The target was a ribosomal protein L7/L12 C-terminal domain-containing protein from Sphingorhabdus: MTGDGEFDWLSFALGLFAGVVLSWILNRRRKLQIEPVQPIEPRELHGDLKALVLLYRADGRKIEAIKLVREQLDCDLRTAKYLVEHVR

The starting binder was a nanobody, numbered here sequentially along its chain: QVQLVESGGGLVQAGGSLRLSCAASGFTGSIYTMNWFRRAPGKEREFVAAIFVGSGRTFYTDSVQGRFTISRDHAKNTVSLQMNSLRPEDTAVYYCAATAPRGRGLSLYWGQGTRVTVSA

This is the structural model for those sequences.
């Protein structure tokens, strides 16, 4: 029953590959379902974040507003800077 | 770990006063701003007041200007909102919020809210 190494190897490798691929697919689907869809309007700040950005700009704290936007929206620096500079 | 706890909400008649408090704990870095927001029934949450911890500068939304005062007790890491001349339209759940450094960024933290009801 300890079979031919060639036979056992092939079945073992195919099983591992299928398991890894399935695990990867399921993990990707789970990640996509868990991560929120990006806001449909990424060009404009809304709600609580808009209010804070306006406050920070009024206090001369543009850099801090950009850091806040980057963290809250998980976006790159260029996008965060654009949003802060064009709030309204 | 990080925690903001509001207190002082309740029921009050129009023209009355309430003082809300928010105790901040678990912050490893300096808090940048302490803020109050509110959500009235059926409405979106809105900004009420803020204090910049470093400068002490304060900001208020127009509808509460002159009636509400935000203040900070630096020794206790506590922010308060003194609400005077209360009106029925001030009825809302009031949320404490803080911004503080997290890694290379600035994160926003929220409390659970305290309910304020102003009866006519």
């Amino acid at each position: 029953m300890t079979g031919d190494g060639e036979f056992d190897w092939l079945s073992f490798a195919l099983g591992l590959f299928a398991g890894v691929v399935l695990s990867w697919i399921l993990n990707r689907r789970r990640k996509l379902q868990i991560e929120p869809v990006q806001p449909i309007e990424p060009r404009e700040l809304h709600g609580d974040l808009k209010a804070l950005v306006l406050l920070y700009r009024a206090d001369g704290r543009k850099i801090e507003a950009i850091k806040l936007v980057r963290e809250q929206l998980d976006c790159d620096l260029r996008t965060a800077k654009y949003l802060v500079e064009h709030v309204r | 770990q990080v925690q903001l706890v509001e207190s002082g909400g309740g029921l009050v008649q129009a023209g009355g006063s309430l003082r809300l408090s928010c105790a901040a704990s678990g912050f490893t870095g300096s808090i940048y701003t302490m803020n109050w927001f509110r959500r009235a029934p059926g409405k979106e949450r809105e900004f009420v007041a803020a204090i910049f911890v470093g400068s002490g500068r304060t900001f208020y939304t127009d509808s509460v200007q002159g009636r509400f005062t935000i203040s900070r007790d630096h020794a206790k890491n506590t922010v308060s909102l003194q609400m005077n001349s209360l009106r029925p339209e001030d009825t809302a759940v009031y949320y404490c919020a803080a911004t503080a450094p997290r890694g290379r960024g600035l994160s926003l933290y929220w409390g659970q809210g305290t309910r304020v009801t102003v009866s006519a």

The site was mostly helical, with the target's hydrophobic L52, L55, Y56 and L68 lying among charged residues such as D48, D59, R61, E64, K67 and E71. The nanobody's framework covered the target's D48 to L55, its CDR2 loop sat around D59, and all three CDR loops met at the target's Y56. All structures and binding outcomes below came from computation, and none was measured in an experiment.

## Step 1: Y32R + G105S

The replacements Y32R in CDR1 and G105S in CDR3 were predicted to diminish binding. Y32 had rested against the target's Y56, R61 and E64, whereas R32 made only a salt bridge to E64. S105 gained contact with the target's E71, and the binder's T33 lost its hydrogen bond to Y56. The new contacts apparently did not repay the old ones, and the starting design was kept.

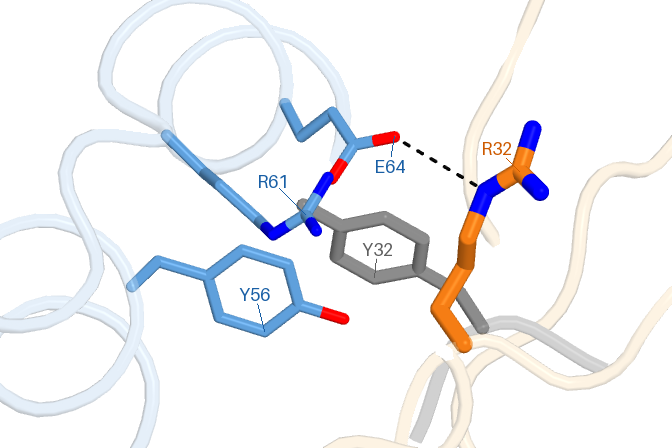
Y32R is shown near the target's Y56, R61 and E64, with the old side chain gray, the new one orange and target residues blue. Only one of the repeated predictions is pictured each time, with dashes for its possible hydrogen bonds; the text follows the consensus of the predictions, so the two can differ.

## Step 2: L106V

On its own, L106V in CDR3 had a negative predicted effect. Leucine had reached the target's Y56, E64, K67 and L68, but the shorter valine reached only K67 and L68. The binder's Y32 also lost its packing, which suggested that shortening this side chain loosened the neighbouring loop's fit as well.

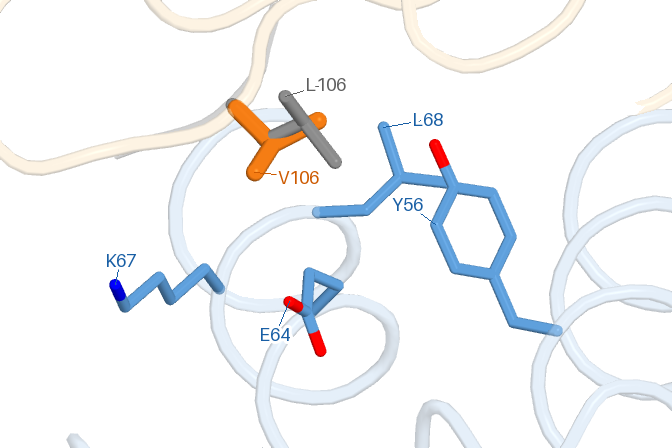
L106V is shown with the target's Y56, E64, K67 and L68.

## Step 3: T99S + L106V

Combining T99S with L106V in CDR3 gave a large predicted loss against the starting design. The contacts lost with valine alone were lost again. S99 kept the hydrogen bond to the target's Y56 but no longer packed against it, so threonine's methyl group probably contributed something that a hydroxyl alone could not.

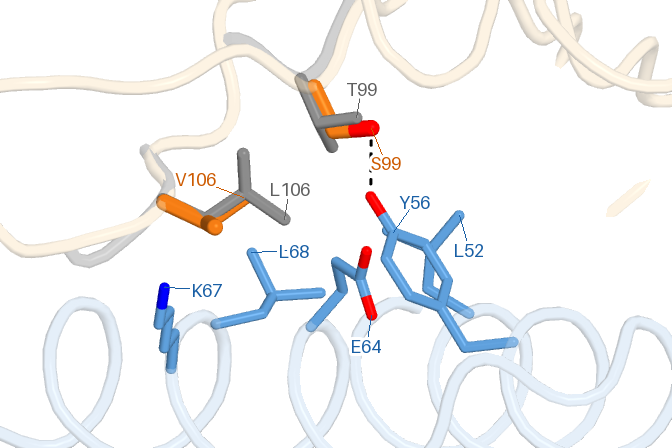
L106V and T99S appear beside the target's L52, Y56, E64, K67 and L68.

## Step 4: F52M + T99L + L106I + S107Y

Predicted affinity fell sharply with F52M in CDR2 and T99L + L106I + S107Y in CDR3. The original residues had surrounded the target's Y56 and supplied hydrogen bonds to it and to E71. The variant could not be placed reliably on the target, so no single replacement could be blamed.

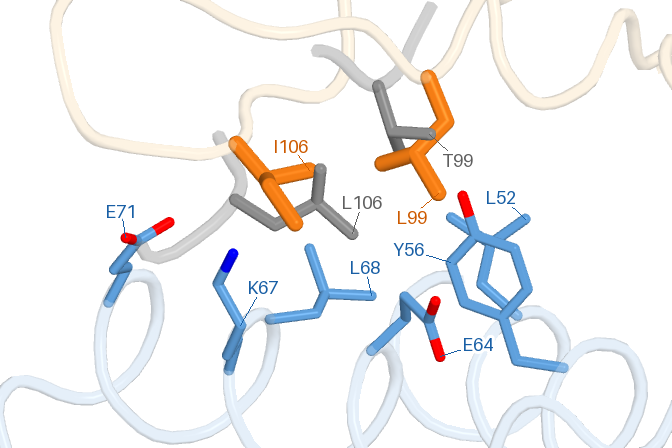
L106I and T99L are drawn with the target's L52, Y56, E64, K67, L68 and E71.

## Step 5: R57N + G105L

R57N in CDR2 and G105L in CDR3 were predicted to boost binding. N57 exchanged a salt bridge with the target's D59 for a hydrogen bond. Where glycine had only grazed the target's K67, L105 lay against K67, R70 and E71, and the binder's F52 also gained contact with R61.

Long charged side chains have nonpolar stems that a leucine can cover, a plausible source of the gain, although neither replacement was tested alone. Both were carried forward in the best design so far.

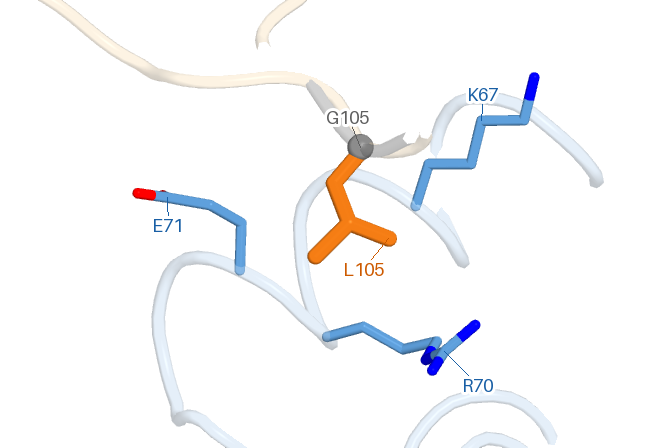
G105L is shown beside the target's K67, R70 and E71.

## Step 6: N35M + F59L + L106K + L108S

The set N35M + F59L + L106K + L108S, spread across all three loops, was predicted to be very harmful. N35 had made little contact, but F59 had covered the target's L55, A58 and D59, L106 the patch around L68, and L108 the target's L52 and Q72. No dependable model of the complex emerged, leaving lost hydrophobic packing as a plausible but unconfirmed cause.

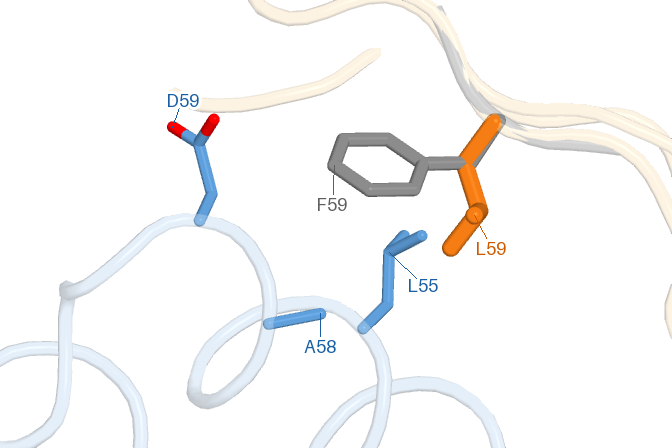
F59L is shown near the target's L55, A58 and D59, with the variant laid onto the earlier design's pose.

## Step 7: Y32E

The single CDR1 replacement Y32E brought a predicted gain and joined the best design so far. By this stage Y32 packed only against the target's E64. E32 instead formed a hydrogen bond to the target's Y56, while the binder's T33 lost its own. The binder's F37 also reached A51, and T99 reached L68. Glutamate may have offered the tyrosine hydroxyl a better-placed acceptor.

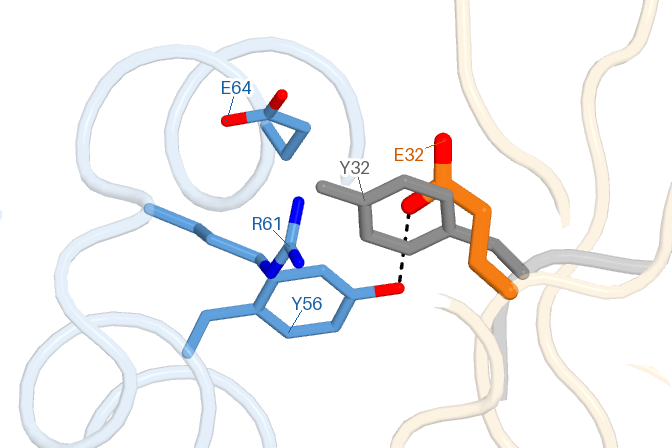
Y32E appears with the target's Y56, R61 and E64.

## Step 8: F52N + S55K

In CDR2, F52N + S55K had a strongly negative predicted effect. The ring of F52 had spanned the target's L55, Y56, D59 and R61, whereas N52 offered just a hydrogen bond to D59. K55 gave up serine's hydrogen bond to that same aspartate.

Elsewhere, the binder's F59 and T99 lost some packing, and E32 gained a salt bridge to the target's R61 but came near the like-charged E64. Removing the broad aromatic contact was probably a major part of the cost.

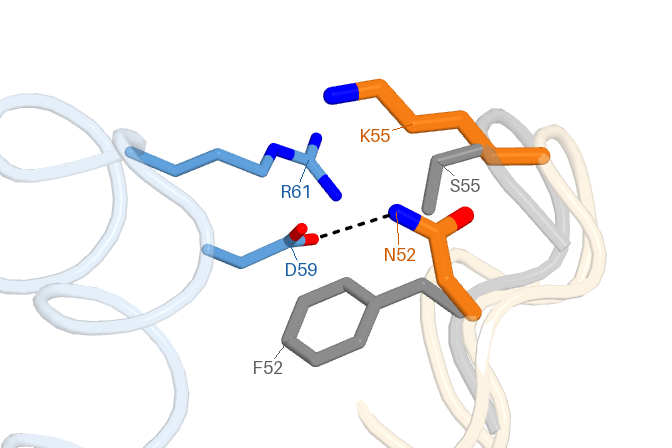
F52N and S55K are shown by the target's D59 and R61, with the old binder laid onto the new pose.

## Step 9: G54A

G54A in CDR2 left predicted affinity about the same. Alanine, like glycine, only brushed the target's R61, so the added methyl group seemed to find nothing useful to do. Glycine was kept.

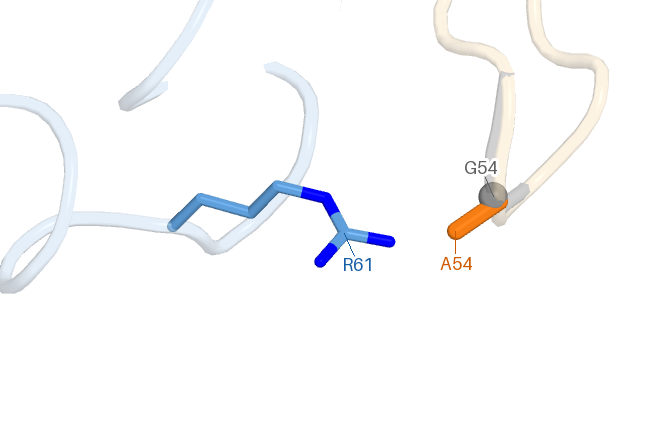
G54A is drawn next to the target's R61.

## Step 10: N57S + R102K

N57S in CDR2 and R102K in CDR3 were predicted to be harmless, but offered no clear benefit and were not adopted. Serine preserved the hydrogen bond to the target's D59. R102 had held no lasting contact and K102 scarcely reached the target's E71, so the interface was much as before.

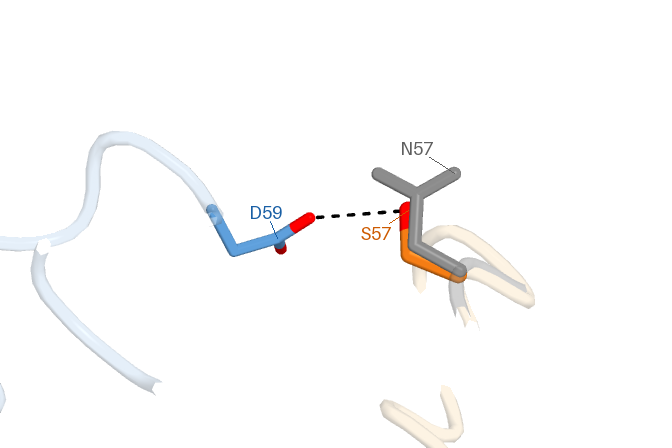
N57S is shown with the target's D59.

## Step 11: A50F + T99V

Predicted affinity fell with A50F in CDR2 and T99V in CDR3. F50 extended alanine's contact with the target's L55 to L52 and Y56. V99 still packed against the target's Y56 and L68 but lacked the hydroxyl for a hydrogen bond to Y56.

The binder's S55 also lost its bond to D59, F37 and L106 each lost some packing, and E32 approached the target's acidic E64. The missing hydroxyl, displacement by the bulky ring, or both could have outweighed the added contact.

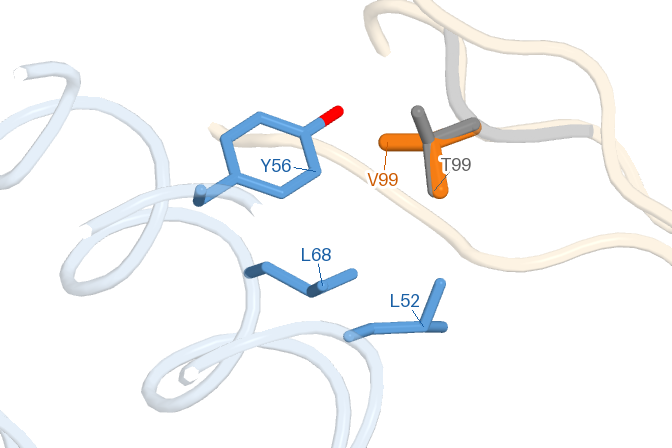
T99V appears beside the target's L52, Y56 and L68.

## Step 12: N57R + R102Y + L105E + L108N

N57R in CDR2, together with R102Y + L105E + L108N in CDR3, was predicted to diminish binding greatly. R57 and E105 formed salt bridges to the target's D59 and R70 respectively, and Y102 leaned on E71. However, position 105 lost the target's K67 and E71, and position 108 lost Q72. The binder's S107 lost its hydrogen bond, and F47 and T99 lost some packing.

Exposed salt bridges compete with water, which may explain why they did not make up for removing the leucines.

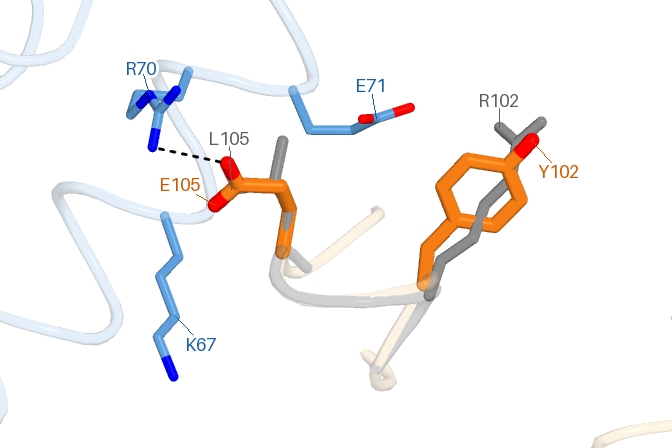
L105E and R102Y are shown with the target's K67, R70 and E71.

## Step 13: S55A + L108H

S55A in CDR2 and L108H in CDR3 produced a large predicted loss. Alanine could not keep serine's hydrogen bond to the target's D59, and histidine retained contact with L52 but not Q72. The binder's T99 slipped off L68, while E32 packed against Y56 and drew near the like-charged E64. Either the missing bond or a polar ring in place of leucine could have contributed.

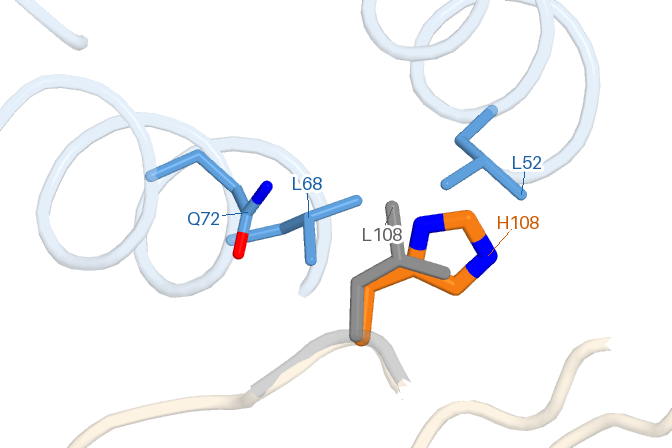
L108H is drawn with the target's L52, L68 and Q72.

## Step 14: G54D

The predicted effect of G54D in CDR2 was neutral. Aspartate formed a salt bridge to the target's R61, but the binder's S55 lost its hydrogen bond to D59 and T99 lost contact with L68. These changes appeared to cancel, and the best design so far stayed as it was.

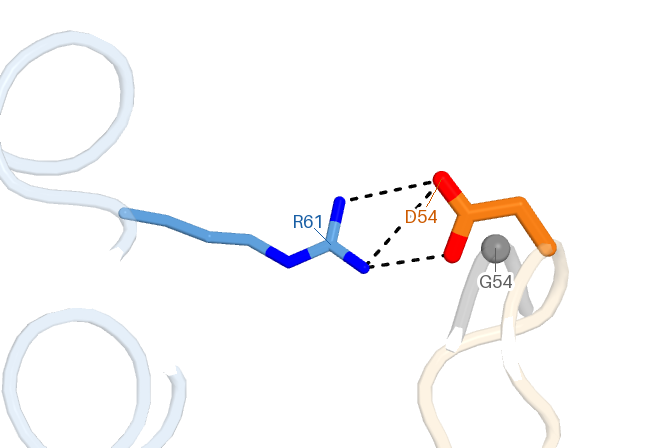
G54D is shown beside the target's R61.

## Step 15: G29S + G54E + R104D + L106I

With G29S in CDR1, G54E in CDR2 and R104D + L106I in CDR3, predicted affinity rose, and all four were carried forward. E54 formed a salt bridge to the target's R61 while the binder's S55 kept its bond to D59, perhaps because glutamate has more reach than aspartate.

I106 gave up the target's Y56 but held K67, L68 and, unlike valine earlier, E64. The binder's T99 lost contact with L68. S29 made no stable contact, and D104, like the arginine before it, hardly met the target's K67. The salt bridge was the most visible addition, but its share of the gain was not isolated.

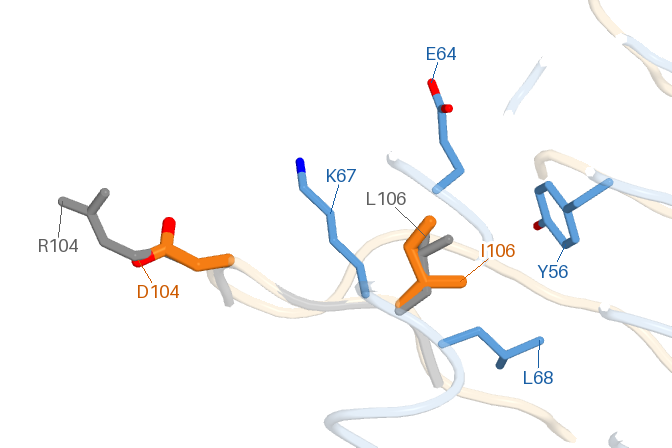
L106I and R104D appear with the target's Y56, E64, K67 and L68.

## Step 16: E32Q + S107V

E32Q in CDR1 and S107V in CDR3 made little difference to predicted binding and were not kept. Q32 preserved the hydrogen bond to the target's Y56, suggesting that this bond mattered more than the negative charge. V107 traded a hydrogen bond to the target's E71 for packing against it, while the binder's L105 lost contact with K67.

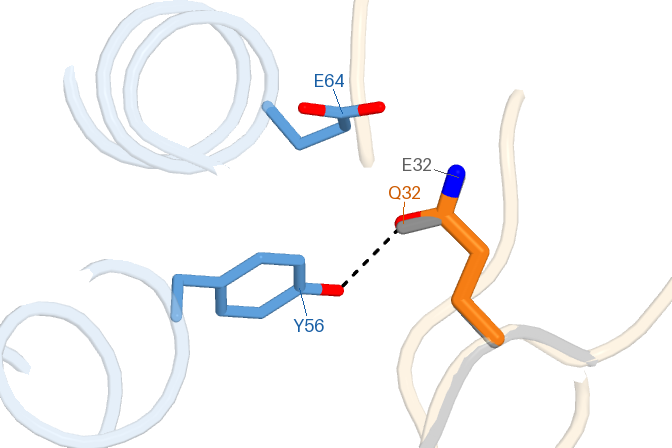
E32Q is shown near the target's Y56 and E64.

## Step 17: L108H

Tested alone, L108H in CDR3 was predicted to be harmful. Histidine again touched the target's L52 and lost Q72, and a new contact between the binder's T99 and L52 did not compensate. This pointed to a preference for nonpolar leucine here, and suggested that histidine had caused part of the loss in step 13.

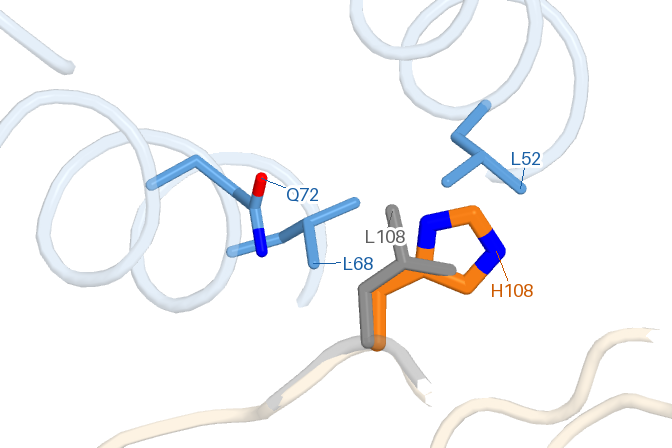
L108H appears alongside the target's L52, L68 and Q72.

## Step 18: E54D + T99Y + D104S + L108M

E54D in CDR2 with T99Y + D104S + L108M in CDR3 led to a steep predicted loss. The replaced residues had supplied the salt bridge to the target's R61, a hydrogen bond to Y56 and packing against L52 and Q72. Tyrosine may have been too bulky at position 99, but the modelled complex was too uncertain for contacts to explain the result.

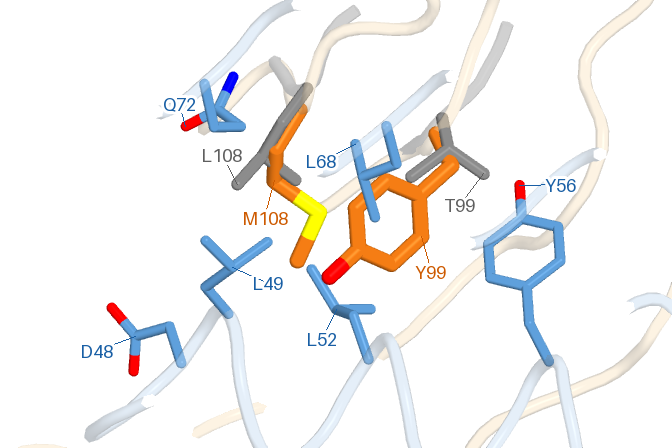
T99Y and L108M are shown with the target's D48, L49, L52, Y56, L68 and Q72, with the variant laid onto the earlier design's pose.

## The resulting design

The best design overall came from step 15 and was predicted to bind far better than the start, with a confidently modelled interface. It carried G29S + Y32E + G54E + R57N + R104D + G105L + L106I.

Its sequence was: QVQLVESGGGLVQAGGSLRLSCAASGFTSSIETMNWFRRAPGKEREFVAAIFVESGNTFYTDSVQGRFTISRDHAKNTVSLQMNSLRPEDTAVYYCAATAPRGDLISLYWGQGTRVTVSA

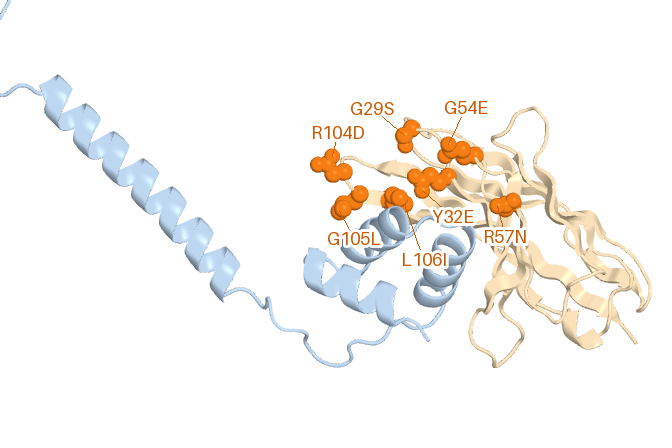
The whole final complex is shown with the target pale blue, the binder pale orange and the side chains that differ from the start as orange spheres.

The predictions favored a binder with broad nonpolar coverage of the target's helices. The framework's F37, F47 and W110 covered the target's D48, A51, L52 and L55, and R45 paired with D48, though none of these was varied. The best design kept aromatic rings at binder positions 52 and 59, over the target's L55 and D59. In CDR3 it had leucine at 105 against the target's K67, R70 and E71, isoleucine at 106 against E64, K67 and L68, and leucine at 108 against L52 and Q72.

Around that packing, the predictions favored well-placed polar partners. The target's Y56 was served by glutamate or glutamine at binder position 32 and by threonine at 99, which supplied both a hydroxyl and a methyl group. The target's D59 was served by serine at 55 and asparagine or serine at 57, and R61 by glutamate at 54.

The clearest things to avoid were valine at binder position 106 and histidine at 108, each predicted to be harmful alone. Every combination that replaced the binder's F52, T99 or L108 also lowered predicted affinity, and new salt bridges did not rescue designs that gave up hydrophobic packing.